Minibinder edits against a Paenibacillus integron-associated effector binding domain

Target sequence: MNDRDNVNIREVLQVRSTYIETIRLIGFLGKRLEDQNELFPMLKSRMHEIPEKLSDKPCLTILPAGLAPFVGVEVTENDDVPEGMTSCTIPADEYMVFRFETKHIGSFWERICSEENQAYYGIDLAKPRFEMFTSELEAEGVVEWYIPRREDRKSV

Starting binder sequence: SDEELVKELMDAAVHSPVYIHLFFKGDDEKADELEEILSKAKSNEEIKEYFENHPEKVLEIIKRN

This is the structural model for those sequences.
């Protein structure tokens, strides 16, 4: 079977690598991937309770265990958490960053998570991955997914 | 095509409420209207059913000036 779908997705993806310092989040943890639809409104309604935010835009993190979603906002420190919320810390790491128009989100995940594409792009889906929303991305109608780079592909 | 636009917005809505706002590129009036309509849905299946049953309402929101 040829890689026709991989070629098509390469035409719509912009890919870069970058180093990201530790990200500290406060928000809500789900149990299954579909829960994220409830977590975004929950965060929006309680955003004002979260102190020392670095952004008013959410971050969606997918934890590899059970693909559990965490929806939160980046904060300076996450050791003091409002009632009913929890914290998530994304460790500093090197990431492959996938930038594409929102309409390609379904095709992106359908294709990128295969073992073939994990090897091709040098990504590690056994670690947390995340999507950071910004006003700039929103105005352009584009998304950026951060997926950790495989250890054997990292810059030394 | 109109069918592609409706499907694209359906996929966004099923993915997350933020993606509805991304689809409309920050036109909060349109995005909030669709979110209010979809607030009655209790599952992704009900969201998909709305799009399947009311594609003309979805297109009206998309194409409104």
């Amino acid at each position: 079977m040829n890689d026709r779908d991989n070629v098509n997705i390469r035409e719509v993806l912009q890919v870069r690598s970058t180093y990201i310092e530790t990200i500290r989040l406060i928000g809500f943890l789900g149990k299954r991937l579909e829960d994220q639809n409830e977590l975004f409104p929950m965060l929006k309604s309680r955003m004002h309770e979260i102190p020392e935010k670095l952004s008013d835009k959410p971050c969606l993190t997918i934890l590899p265990a059970g693909l559990a979603p965490f929806v939160g906002v980046e904060v300076t420190e996450n050791d003091d958490v409002p009632e009913g919320m929890t914290s998530c810390t994304i460790p500093a790491d090197e990431y492959m960053v996938f930038r594409f128009e929102t309409k390609h989100i379904g095709s992106f995940w359908e294709r990128i998570c295969s073992e073939e594409n994990q090897a091709y792009y040098g990504i590690d889906l056994a670690k947390p991955r995340f999507e950071m929303f910004t006003s700039e991305l929103e105005a352009e109608g584009v998304v950026e997914w951060y997926i950790p780079r495989r250890e054997d592909r990292k810059s030394v | 095509s109109d069918e592609e636009l409706v499907k694209e917005l359906m996929d966004a809505a099923v993915h997350s409420p933020v993606y509805i706002h991304l689809f409309f590129k920050g036109d909060d009036e349109k995005a909030d209207e669709l979110e209010e309509i979809l607030s009655k849905a209790k599952s992704n299946e009900e969201i998909k059913e709305y799009f399947e049953n009311h594609p003309e309402k979805v297109l009206e929101i998309i194409k409104r000036n």

The target was an integron-associated effector binding protein domain-containing protein from Paenibacillus, and the binder was a helical miniprotein of 65 residues. The site included the target's helical residues Q36, N37 and F40, another helical stretch from T102 to W109, and E138 and A139 on a further helix. Strands contributed E131, V142, V143 and W145, and loops contributed F133 and G141. The starting binder faced this surface mainly with its first two helices and their adjoining loops.

All structures and outcomes here came from computational prediction, and none was measured. Each trial edited the parent sequence, meaning the best design up to that point, and was compared with it.

Trial 1. P17L/K25H changed two binder positions. P17, at the start of helix 2, had packed on the target's N37, F40 and P41, while K25, in the following loop, had rested on the target's A139, E140 and G141. The variant was predicted to bind much less tightly than the parent sequence. It had no reliable bound pose from which to read new contacts. Losing the rigid proline or the lysine's charge near acidic residues could have mattered, but the effects could not be separated. Neither edit was kept.

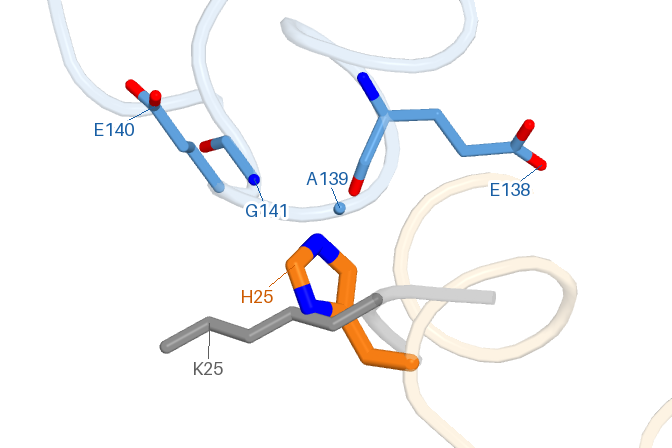
K25H, with the variant laid onto the parent's pose, showing the old side chain in gray, the new one in orange and target residues E138, A139, E140 and G141 in blue. Dashes in these pictures mark polar contacts in a single prediction; some don't hold up in repeat predictions, and the text doesn't count them.

Trial 2. P17Q changed only the binder proline that lay against the target's N37, F40 and P41. In the prediction, this edit disfavored binding and was dropped. The binder's placement became uncertain. Proline suits the first turn of a helix and offers a compact nonpolar ring, so a flexible, polar glutamine probably made a poorer partner for F40.

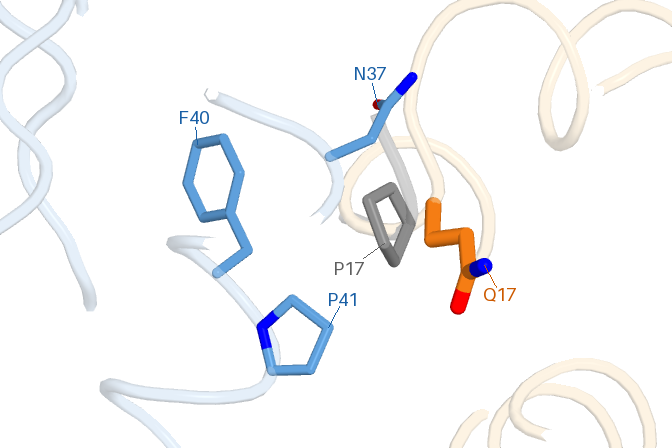
P17Q beside target residues N37, F40 and P41.

Trial 3. E8K reversed the charge of a glutamate in binder helix 1 that had packed on the target's K103. Taken on its own, the edit appeared to disfavor predicted binding strongly, and it was discarded. No dependable pose emerged. The likely cause was that a favorable pairing of opposite charges had become a repulsion between lysines.

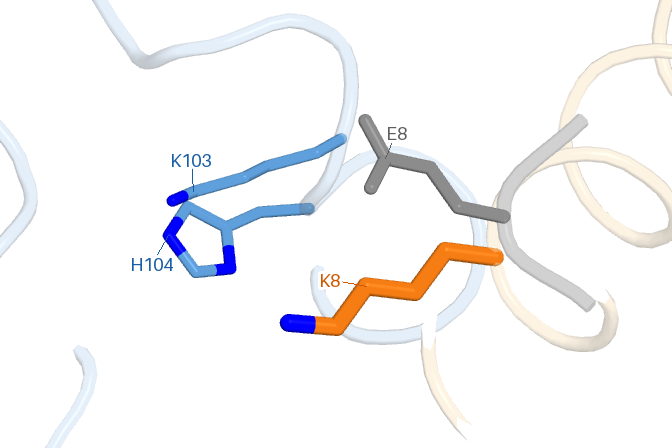
E8K beside target residues K103 and H104.

Trial 4. Y19K replaced a tyrosine in binder helix 2 that had packed on the target's T102, I105, E131, F133 and V143 and hydrogen-bonded to E131. The variant's predicted affinity was far lower than that of the parent sequence, so Y19 stayed. The modelled complex was too uncertain to interpret. Lysine could in principle pair with E131, but it probably could not replace a broad aromatic ring among largely nonpolar neighbors.

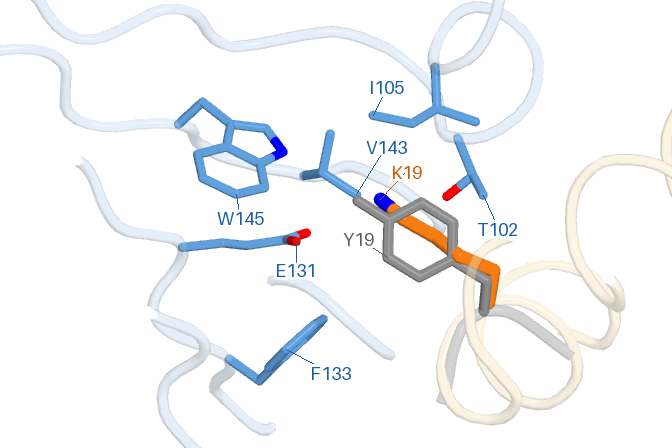
Y19K, with the variant laid onto the parent's pose, among target residues T102, I105, E131, F133, V143 and W145.

Trial 5. H15N edited the end of binder helix 1, where histidine had packed on the target's I105. Taken alone, the variant was expected to bind less tightly than the parent sequence and was set aside. Its position on the target was unresolved. Asparagine retains some of histidine's hydrogen-bonding ability, so the missing ring surface against I105 was a plausible cause.

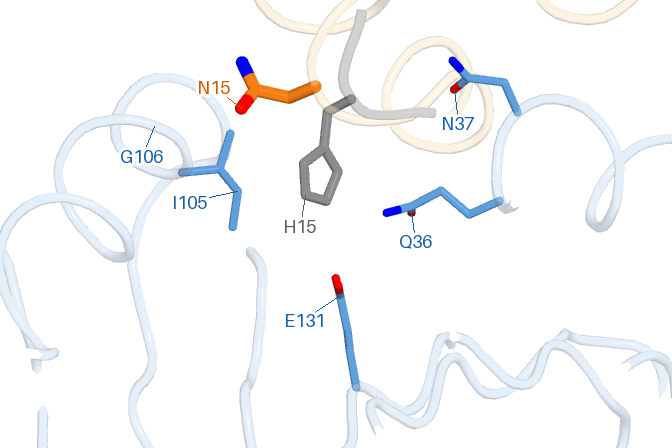
H15N among target residues Q36, N37, I105, G106 and E131.

Trial 6. L22M replaced a leucine in binder helix 2 that had packed on the target's T102, F133 and E138. The edit had a roughly neutral influence on predicted binding and was not carried forward. Methionine kept those contacts and also reached the target's G141, V142 and V143. The backbones of binder A13 and H15 gained hydrogen bonds to target N37 and Q36, respectively. Binder P17 left target P41, and binder D28 no longer sat near the like charge of target E138. The flexible side chain apparently fitted, but these contact changes did not explain why nothing was gained.

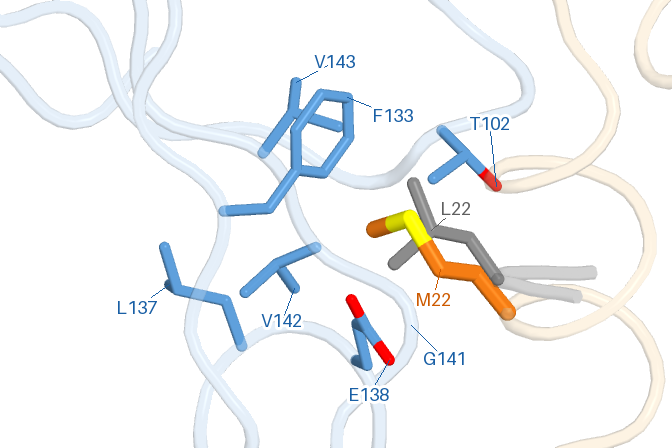
L22M among target residues T102, F133, L137, E138, G141, V142 and V143.

Trial 7. S16P/L22I edited the binder's loop serine, which had packed on the target's F40, and the leucine against the target's T102, F133 and E138. Together, the edits appeared to disfavor predicted binding sharply, and both were dropped. The prediction did not settle on a trustworthy pose. Proline may have distorted the turn between the helices, or isoleucine's branch near the backbone may have fitted poorly, but neither edit was tested separately.

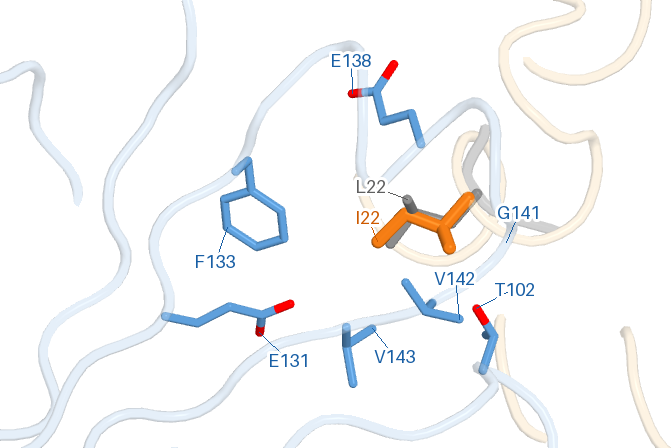
L22I among target residues T102, E131, F133, E138, G141, V142 and V143.

Trial 8. L22R put a positive charge in place of the binder leucine that touched the target's T102, F133 and E138. Computed affinity was lower than for the parent sequence, which was retained. No new contacts could be assigned with confidence. Although the target's acidic E131 and E138 were nearby, the long side chain and its bulky charged tip were probably hard to accommodate beside F133.

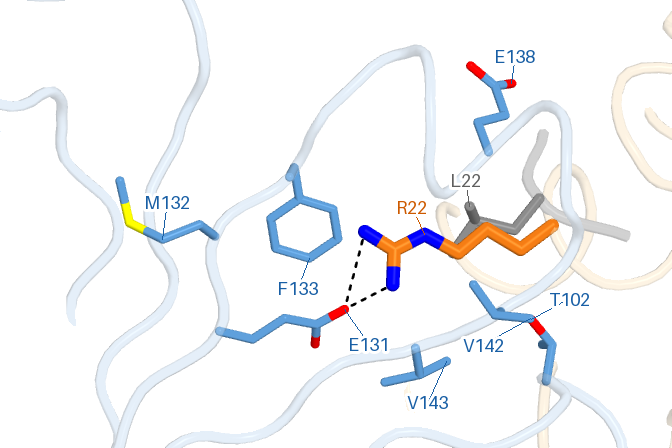
L22R among target residues T102, E131, M132, F133, E138, V142 and V143.

Trial 9. N44Q lengthened a side chain in binder helix 4 that had hydrogen-bonded to the target's N37. By prediction, the variant might well bind about as tightly as the parent sequence, and N44 was kept. Glutamine instead packed on the target's E34 and made a backbone hydrogen bond with it, while binder P17 lost contact with target P41. One peripheral polar contact seemed to have been traded for another of similar value.

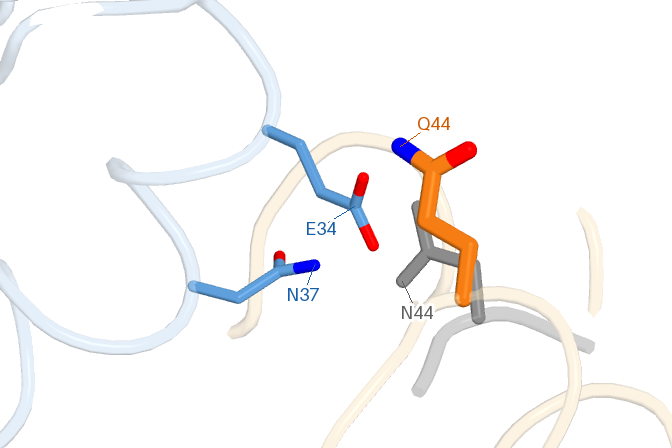
N44Q beside target residues E34 and N37.

Trial 10. L22S placed a small polar residue where the binder's leucine had packed on the target's T102, F133 and E138. The edit favored binding in the prediction and entered the parent sequence. Serine gave up F133, still touched T102 and E138, and formed a hydrogen bond to T102. Binder S16 exchanged its packing on target F40 for a hydrogen bond to target N37, and binder P17 left target P41. Since methionine had been neutral and arginine unfavorable, this spot probably tolerated nonpolar bulk but was better served by a short hydrogen-bonding group.

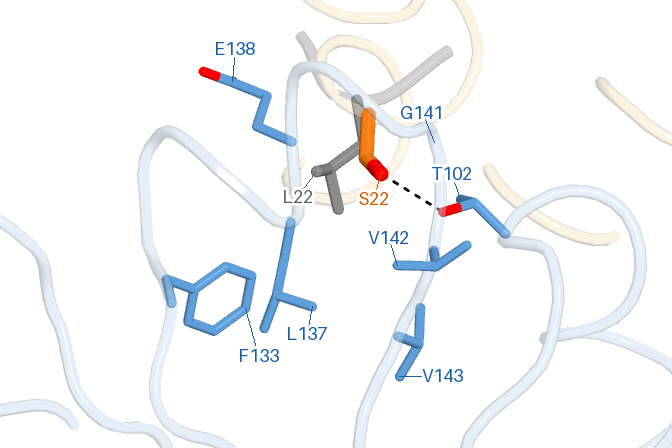
L22S among target residues T102, F133, L137, E138, G141, V142 and V143.

Trial 11. V18P replaced a valine near the start of binder helix 2 that had packed on the target's F40 and F133. Taken on its own, the edit appeared to favor predicted binding, and it was carried forward with L22S. Proline touched both phenylalanines. The backbones of binder A13 and V14 gained hydrogen bonds to target N37, and that of H15 gained one to target Q36, while binder S16 and P17 lost their contacts with N37. Replacing the branched valine may have let the end of helix 1 settle more favorably against the target.

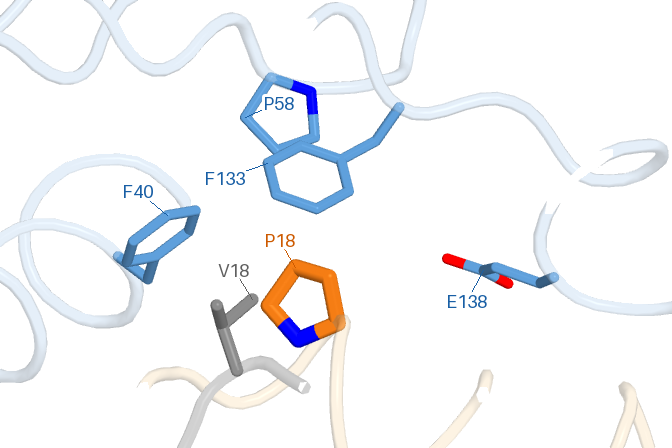
V18P among target residues F40, P58, F133 and E138.

Trial 12. P18G removed the binder's new proline ring from its place against the target's F40 and F133. Predicted affinity was about the same as that of the parent sequence, and P18 stayed. Glycine only grazed the phenylalanines. The bonds from binder A13 and V14 to target N37 disappeared, as did packing of binder S16 on target F40. In exchange, binder H15 packed on target W145, while binder S16 hydrogen-bonded to target Q36 and P17 packed on it. This suggested that the earlier gain owed more to removing valine than to proline's ring or any particular hydrogen bond.

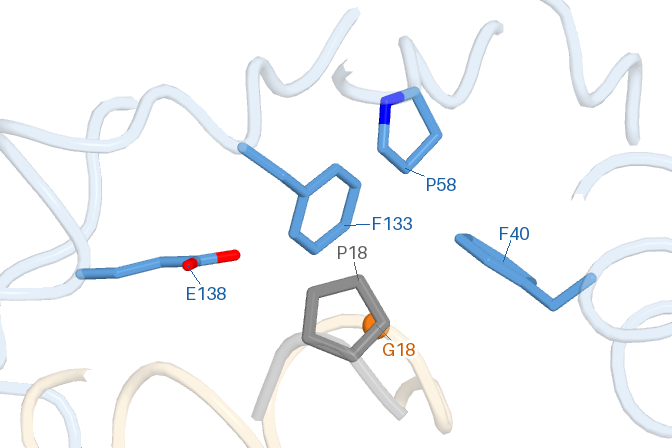
P18G among target residues F40, P58, F133 and E138.

Trial 13. Y19R replaced the binder tyrosine that hydrogen-bonded to the target's E131 and packed on T102, I105, E131, F133 and V143. The variant was expected to bind far less tightly than the parent sequence and was discarded. Arginine formed a salt bridge with E131 and still touched I105 and F133, but it lost T102 and V143. Binder A13 also lost its backbone bond to target N37. Read alongside Y19K, this implied that charge pairing could not make up for the tyrosine's shape and packing.

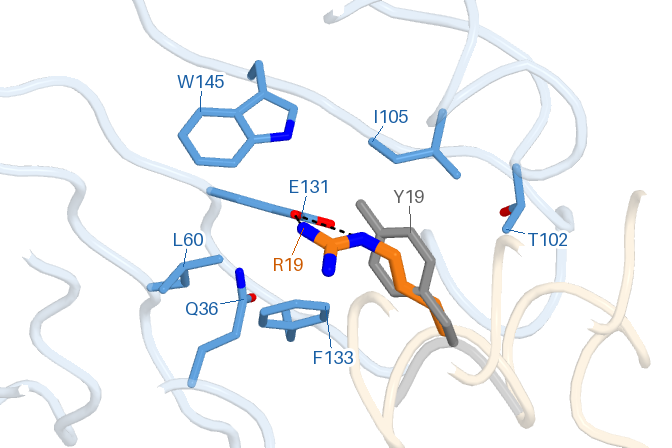
Y19R among target residues Q36, L60, T102, I105, E131, F133 and W145.

Trial 14. F23W/K25E edited a phenylalanine in binder helix 2 that had no consistent target contact, and the loop lysine, which by then only brushed the target's E138, A139, E140 and G141. The pair favored predicted binding, and both edits joined the parent sequence. Tryptophan packed on the target's K103, glutamate lightly touched its E138, A139 and G141, and binder S22 gained packing on E138. The larger ring may have supplied a useful surface for the lysine side chain, but neither edit was isolated, so the gain belonged to the pair.

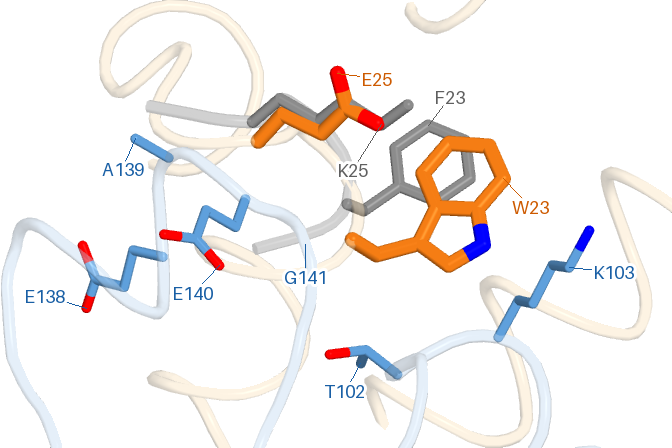
F23W/K25E among target residues T102, K103, E138, A139, E140 and G141.

Trial 15. E8A shortened and neutralized the binder glutamate that packed on the target's K103. Taken on its own, the edit appeared to disfavor predicted binding, and E8 was retained. Alanine hardly reached K103. With the larger loss for E8K on an earlier parent, this suggested that the glutamate contributed through its reach and negative charge.

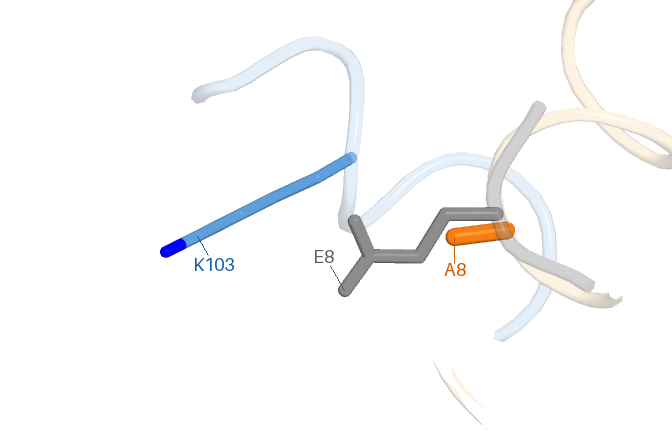
E8A beside target residue K103.

Trial 16. D11S replaced an aspartate in binder helix 1 that had packed on the target's G106. Computed affinity was essentially the same as that of the parent sequence, so D11 stayed. Serine made only faint contact with the target's I105 and G106. The aspartate's charge and packing at this edge of the site probably contributed little.

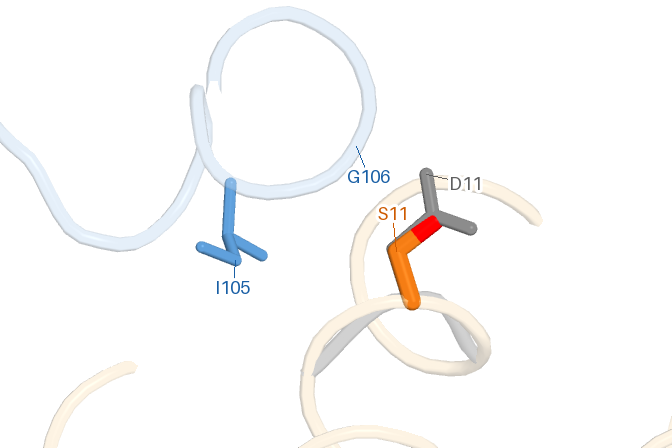
D11S beside target residues I105 and G106.

The best design came from trial 14 and carried V18P/L22S/F23W/K25E. It was predicted to bind far better than the starting binder, with a confidently modelled interface.

Final binder sequence: SDEELVKELMDAAVHSPPYIHSWFEGDDEKADELEEILSKAKSNEEIKEYFENHPEKVLEIIKRN

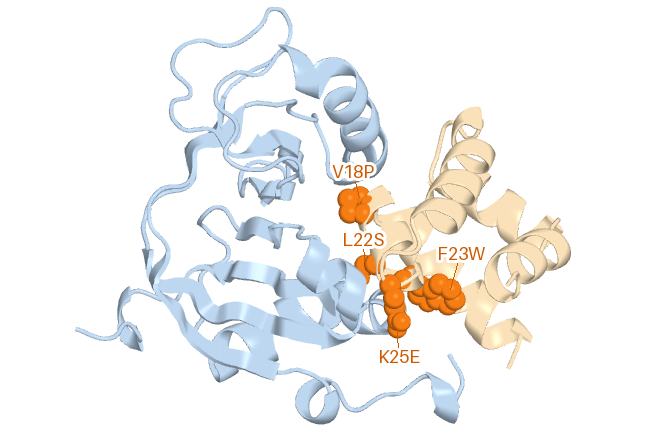
The whole final complex, with the target in pale blue, the binder in pale orange and the side chains that differ from the start as orange spheres.

Overall, the predictions favored a binder anchored by Y19, whose ring packed among the target's T102, I105, F133 and V143 and which hydrogen-bonded to E131 and W145 in the final model. Binder H15 supported it by packing on target I105 and W109 and bonding to E131. Around this center, the predictions favored proline at binder position 17 against target F40, proline or glycine at 18, and a small polar serine at 22 that bonded to target T102 and the backbone of V142. Target K103 was best met by glutamate at binder position 8, and it also contacted W23, which was favored in combination with E25. Binder positions 11 and 44 tolerated the polar replacements tried.

The predictions argued against lysine or arginine at binder position 19, arginine at 22, and lysine or alanine at 8. They also disfavored trading the rings of H15 and P17 for asparagine and glutamine, and the combinations P17L/K25H and S16P/L22I. Even beside the target's acidic residues, fitting the available space appeared to matter more than adding a positive charge.